Fitting a minibinder to a DUF5825 family protein

The starting design is a 69-residue minibinder with one strand and two helices, set against a DUF5825 family protein from Actinomycetes. All structures and binding effects described here come from computation, not experiment.

Target: MIEVERPVRLDAADGQATSRFVAWLRDRLSEGLAVAWRASLDPRLDASPLYHLPPPLPEGPGEQDPALVRWRASYRPGVCFYRVGPGFIQVKDLRGPGGPSRYTLTQDPYLSLFTRCLTPTLLTDLTEDARRIADALLAERLLIAVGAPGDRWVTTLPSRMRRWPVPSYLI

Starting design: QRKRIIFSNQDPKEIKKAVEKIIAFFEKLMILNGGNPDSPYFTKEDKEDYEDFKKLLKKYEKLEKEQEQ

The two are predicted to dock like this:
């Protein structure tokens, strides 16, 4: 169990800090680590792409923030994850709306951009070609973008699943 | 109902090669699971993925053939 000592603001206007925390949560989930944290959620931020990540603790009896209630109701391990194969990444996404989705990324630059954005990335640091790929991943909610115009940060959302369908004694 | 998207380049020959590699990987996993595609370690979802990649290979084989015309 990892405890975050201070409340964390998920802030639509603070892309760097928000994306850094989202990426940190994703990586804890990728390692199978439980996280206890408290949130202040900016109502301008659509948190629904994050519902596969560990939700914040309730703030007390009768929590009233509907987005946090929906987050806790939606959260299950394995709702949105990726697996790395030789020369490809497979993503499985049950977050809805629209039902289950599956994505296969083959070849660079798709593999490299998905992987690069596991580290929060400032959009203006991307080349025009990389930006087009990021836009395609954003459209599928495989990235999240947060921040004010000119200071928008993206990070990759699926958590990593290392298990392939083999007996455990072979990996 | 299930949405499936491939993020790859647009050349059918290159996509076909990538799909062939994925299929080969899934077949290798089946061998490691006792040489049986019905192994309990190869889930129903994994079998669906494998079959979907085989269908996709046929699609890009057809597109490659049409491109040669």
């Amino acid at each position: 169990m990892i405890e975050v000592e201070r409340p964390v603001r998920l802030d639509a206007a603070d892309g760097q800090a928000t994306s850094r925390f989202v990426a940190w949560l994703r990586d804890r989930l990728s390692e199978g680590l439980a996280v206890a944290w408290r949130a202040s959620l900016d109502p301008r931020l659509d948190a629904s792409p994050l519902y596969h990540l560990p939700p914040p603790l309730p703030e007390g009896p009768g929590e009233q923030d509907p987005a946090l209630v929906r987050w806790r109701a939606s959260y299950r391990p394995g709702v949105c994850f990726y697996r790395v194969g030789p020369g490809f990444i497979q993503v499985k996404d049950l977050r809805g709306p629209g039902g289950p989705s599956r994505y296969t990324l083959t070849q660079d630059p798709y593999l490299s951009l998905f992987t690069r954005c596991l580290t929060p990335t400032l959009l203006t640091d991307l080349t025009e070609d990389a930006r087009r790929i990021a836009d395609a991943l954003l459209a599928e909610r495989l990235l999240i973008a947060v921040g004010a115009p000119g200071d928008r940060w993206v990070t990759t959302l699926p958590s990593r699943m290392r298990r392939w369908p083999v007996p455990s004694y072979l990996i | 109902q299930r949405k499936r998207i491939i993020f790859s380049n647009q050349d059918p020959k290159e996509i076909k090669k990538a799909v062939e590699k994925i299929i080969a990987f899934f077949e290798k996993l089946m061998i490691l699971n006792g040489g049986n595609p019905d192994s309990p370690y190869f889930t129903k979802e994994d079998k669906e993925d494998y079959e979907d990649f085989k269908k996709l290979l046929k699609k890009y084989e057809k597109l490659e053939k049409e491109q040669e015309q």

Residues numbered up to 69 below are the binder's, and higher numbers are the target's. The binder's strand pairs with the target's backbone from P100 to T106. Its first helix lays hydrophobic side chains against P86, F88 and the loop around W164, while its second offers acidic ones to R83, K92 and R102.

The replacement F25Y ranks lower than the start. F25, on the first helix, rests against P86, F88 and W164. Tyrosine keeps these neighbours and adds G85, so the cost may lie in bringing a hydroxyl into a largely nonpolar site.

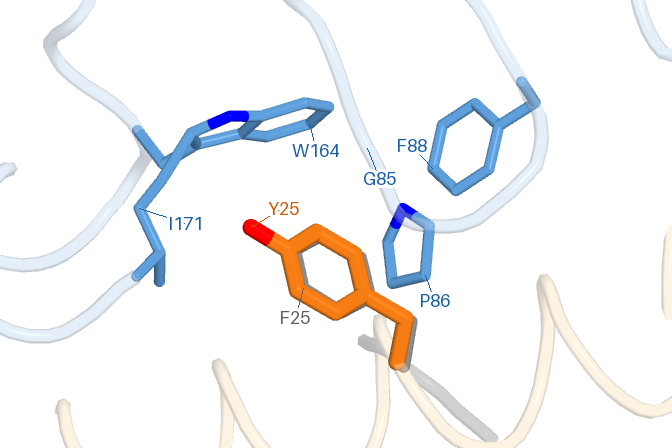
F25Y beside target P86, F88 and W164, with the old side chain gray, the new one orange and target residues blue. Throughout, dashed lines are the polar contacts of just the one model drawn; the text counts only contacts that most of the models share.

Together, K3R, F7I and F42I rank far lower. In the starting design, K3 pairs with the target's strand and forms a salt bridge with E140, F7 lies against Y103, L105, Y110 and L137, and F42 touches P165. The variant cannot be placed reliably. Losing aromatic bulk could matter, but no single replacement can be blamed.

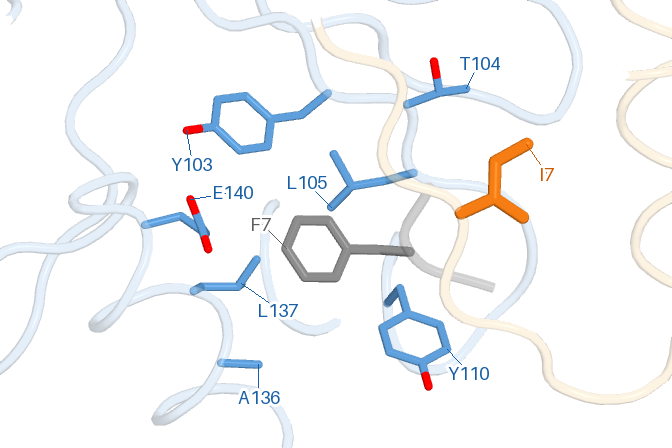
F7I, laid onto the earlier design's pose, near target Y103, L105, Y110 and L137.

F25Q is predicted to be very damaging, and no dependable pose emerges. Glutamine removes the ring that meets P86, F88 and W164. As with tyrosine, the result suggests that this patch prefers a wholly nonpolar partner.

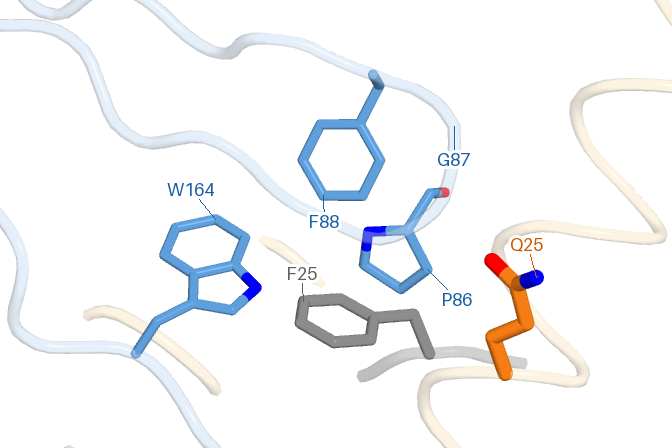
F25Q near target P86, F88 and W164.

D46E is predicted to be tolerated, leaving the running best in place. Either acid on the second helix forms a salt bridge with R83. The longer glutamate also reaches P165, while L29 loses touch with that proline. Charge seems to matter more than length here.

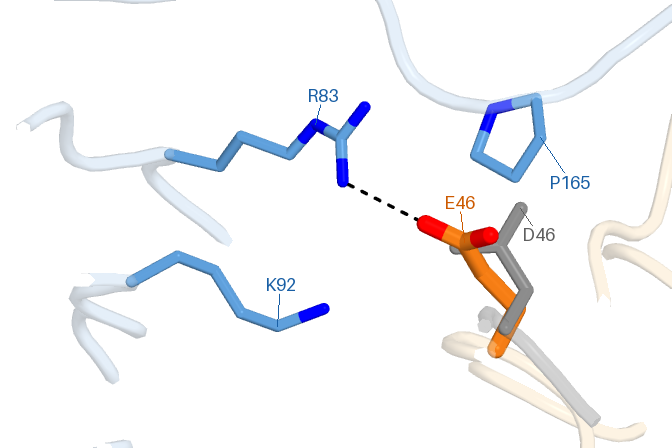
D46E with target R83, K92 and P165.

With E14L, the rank is again about level, and the start stays. E14 hydrogen-bonds to Q107 through its backbone, whereas leucine only grazes that residue. This contact at the beginning of the first helix appears dispensable.

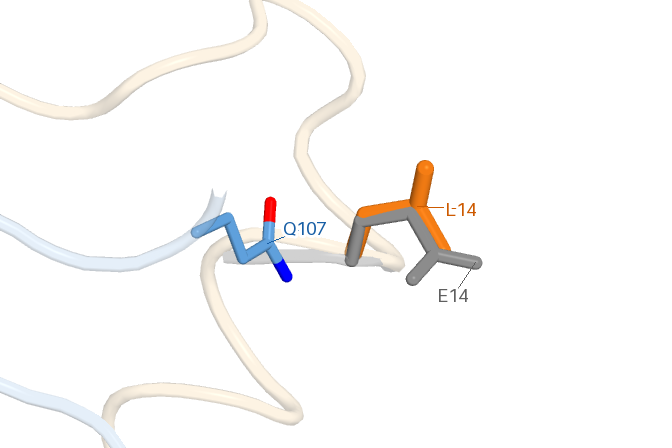
E14L next to target Q107.

S8G ranks higher and becomes the running best. In the loop after the strand, serine hydrogen-bonds to T106 and Q107. Glycine engages both through its backbone, pairing directly with the main chain of T106. The strand also shifts register, with R2 taking over from K3 opposite P100. Glycine's flexibility plausibly allows this arrangement.

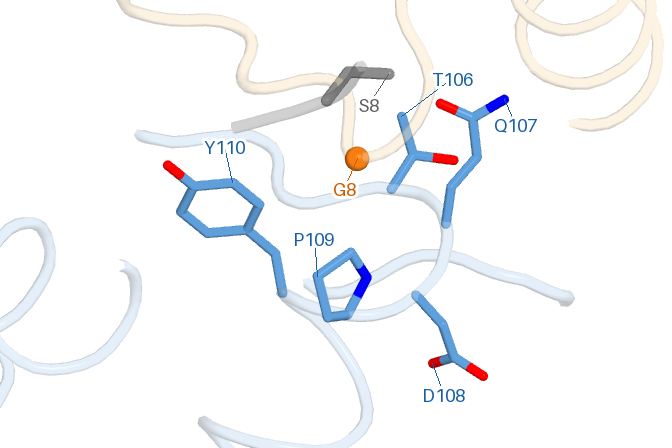
S8G alongside target T106 and Q107.

Added to that design, A18N ranks lower. The small alanine on the first helix sits against Q107, while asparagine meets T106 instead, and the strand slips back toward its earlier pairing. A larger, polar side chain may fit this spot poorly.

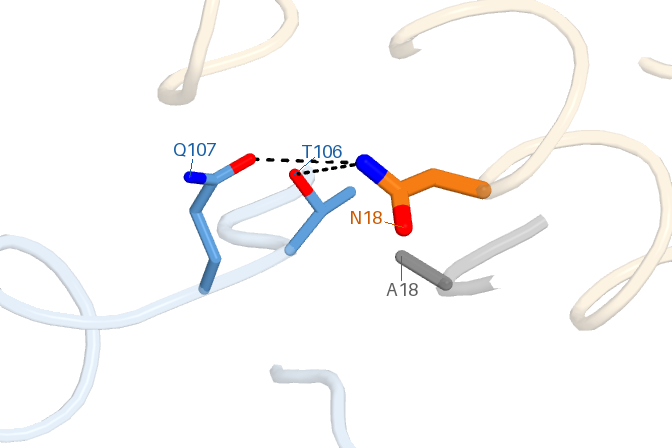
A18N with target T106 and Q107.

G8P is predicted to be severely damaging. Glycine's backbone bonds to T106 and Q107, but the proline design has no trustworthy pose. Proline is rigid and lacks the backbone NH that both serine and glycine offer, a likely problem where main chains meet.

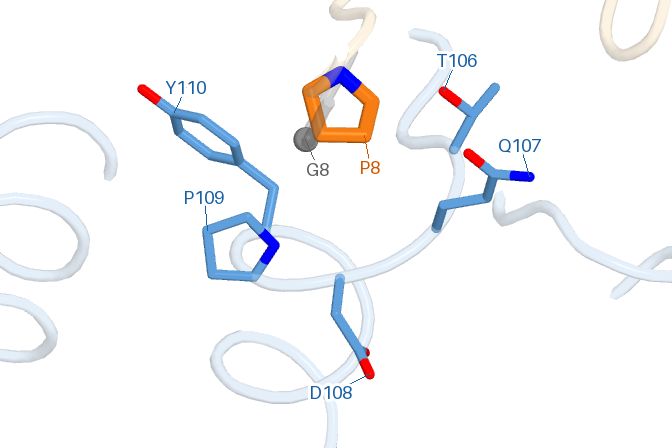
G8P near target T106 and Q107.

E45D is predicted to be advantageous and is carried forward. On the second helix, glutamate forms a salt bridge with K92 but merely leans on R102. Aspartate bridges to both, so the shorter side chain seems to position its charge better.

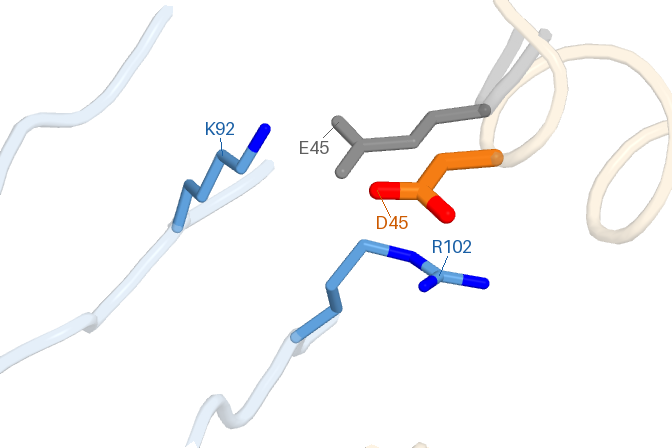
E45D with target K92 and R102.

The design combining R2Y, F25Y and L29Y ranks far below the running best. Y2 contacts P100 and R102 but gives up arginine's strand pairing and its salt bridge to E140. Y25 again adds G85, and Y29 hydrogen-bonds to the backbone of W164, which leucine simply rested on. The pose shifts, and R4 loses its pairing with R102. F25Y is already unfavorable alone, but each replacement's share is unknown.

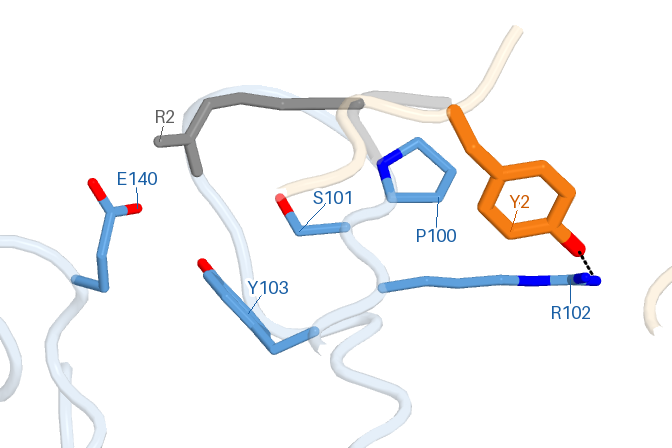
R2Y among target P100, R102, Y103 and E140.

R2K, R4K and K28Y together rank higher, giving a new running best. Both lysines preserve the arginines' strand pairing and salt bridges to E140. On the first helix, K28 has no lasting target contact, whereas Y28 lies against P167. Nearby, K21 gains a hydrogen bond to the backbone of L170, and F25 reaches G85 and V166. Broader coverage by this helix may help, though the credit belongs to the group.

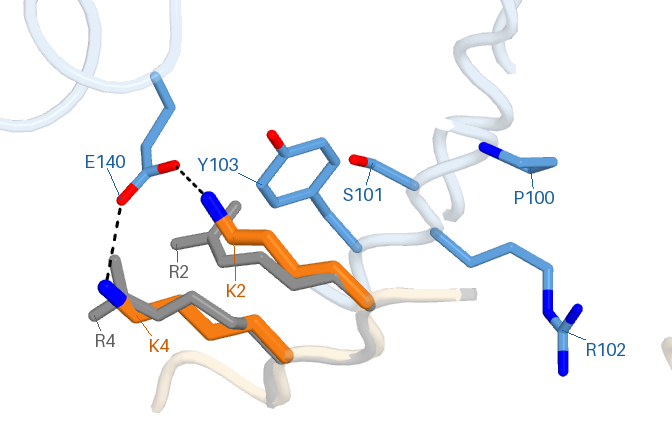
R2K and R4K beside target R102, Y103 and E140.

K2E with E14Q and L29A is predicted to be highly damaging. E2 keeps the backbone pairing but loses lysine's contacts with S101, Y103 and E140, whose charge it now shares. Q14 retains the backbone bond to Q107. A29 gives up leucine's hold on W164 and P165 and only brushes V166. Both the charge reversal and the lost bulk are plausible causes.

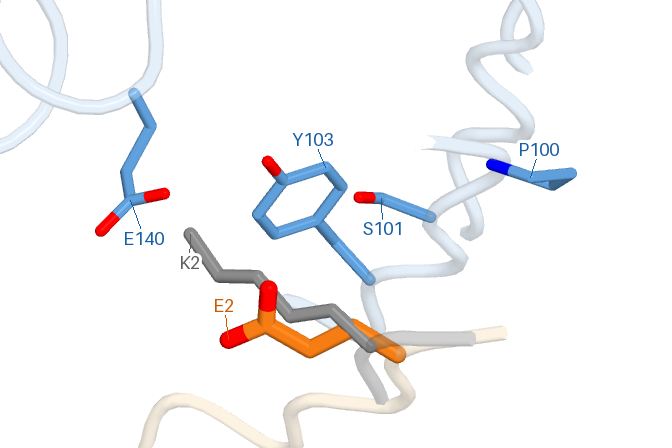
K2E near target S101, Y103 and E140.

K2M, I5F and A24L also rank far lower as a set. Methionine stays paired with the target's backbone but loses the same side-chain contacts, including the E140 salt bridge. F5 rests on T104 as isoleucine does, and L24 finds no stable partner where alanine skims L170. The missing positive charge is a suspect, though it is not tested alone.

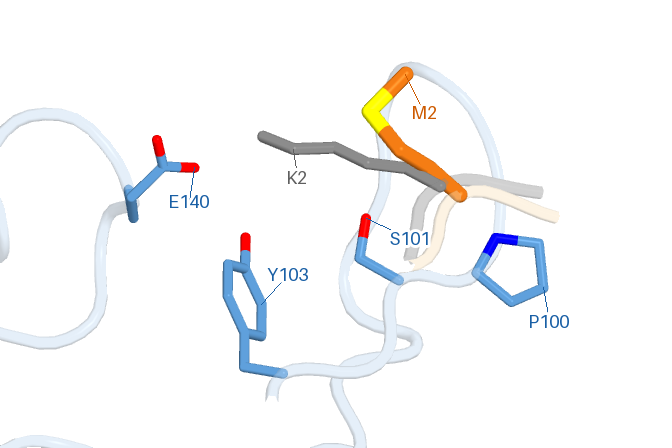
K2M near target S101, Y103 and E140.

K21Q ranks below the running best. Lysine stretches from the first helix along P86 and L170 and bonds to the latter's backbone. Glutamine bonds to the backbone of P86 instead, and F25 loses contact with G85, P167 and L170. Lysine's reach may help hold this loop against the helix.

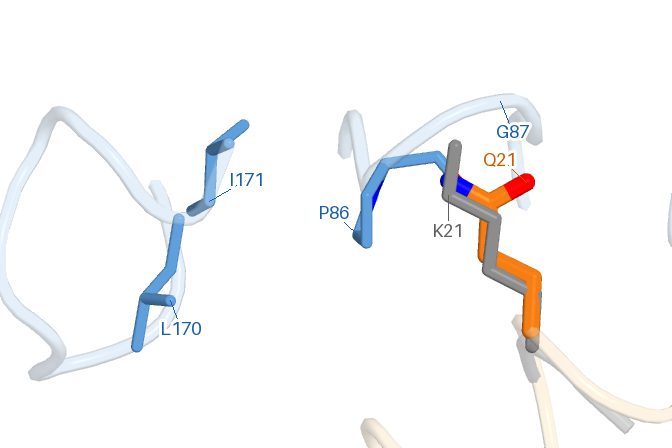
K21Q with target P86 and L170.

N9S is predicted to be damaging. Both residues make the same backbone hydrogen bond from the binder's loop to Q107, so local contacts do not explain the drop. Farther off, K21 loses its bond to L170 as the first helix's contacts rearrange.

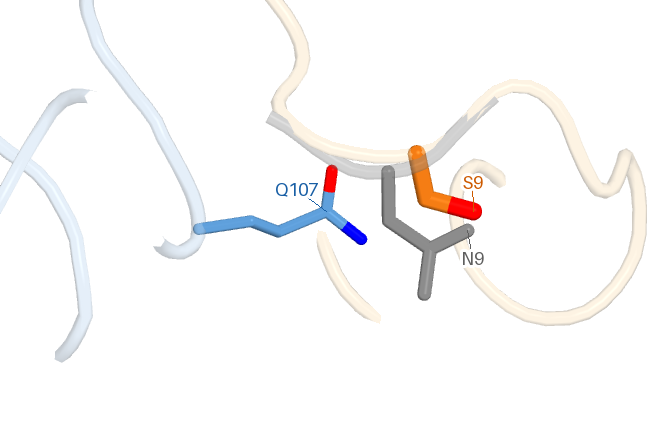
N9S next to target Q107.

K3Q lowers the rank. Lysine lies against R102 despite their like charges, and glutamine keeps that contact while adding a hydrogen bond to T104. However, neighbouring K2 loses its pairing with P100 and its salt bridge to E140, which may outweigh the local gain.

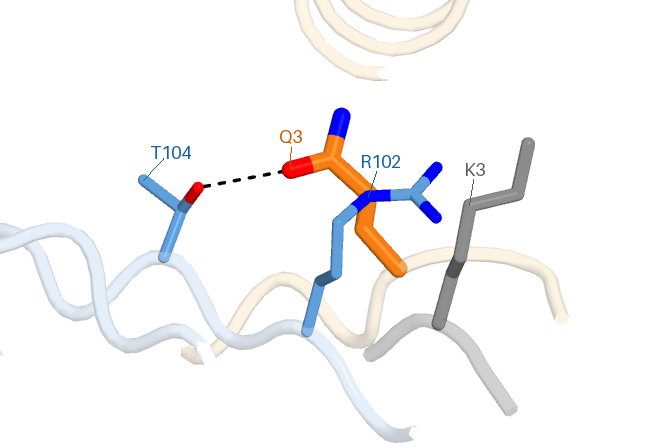
K3Q with target R102 and T104.

The best design overall carries R2K, R4K, S8G, K28Y and E45D. It ranks far above the start, and its predicted interface is confident.

Final design: QKKKIIFGNQDPKEIKKAVEKIIAFFEYLMILNGGNPDSPYFTKDDKEDYEDFKKLLKKYEKLEKEQEQ

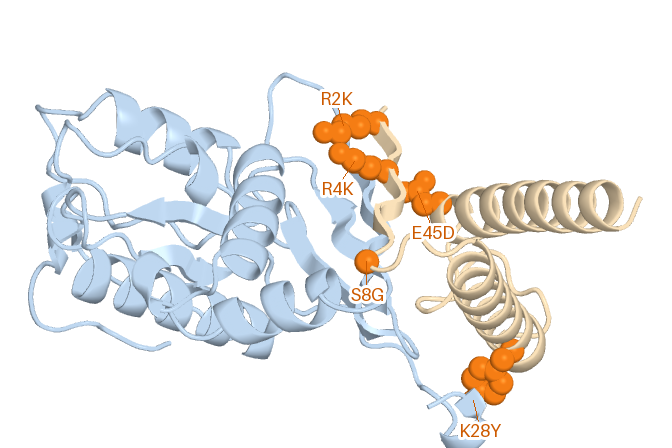
The final complex, with the target pale blue, the binder pale orange and side chains that differ from the start as orange spheres.

For this target, the predictions favor a strand paired along P100 to T106 through binder positions 2, 4 and 6, with positive side chains at 2 and 4 facing E140. Glycine suits position 8, and K3 and N9 are worth keeping. On the first helix, they favor a small residue at 18, lysine at 21 and phenylalanine at 25 against P86, F88 and W164. I22, F26, Y28 and L29 extend that packing, although none is tested alone. The second helix needs acids toward R83, K92 and R102, with aspartate preferred at 45 and either acid accepted at 46.

The predictions argue against proline at 8, polar groups at 25 and asparagine at 18. Removing the positive charge at 2 also looks risky, though that evidence comes only from combined replacements.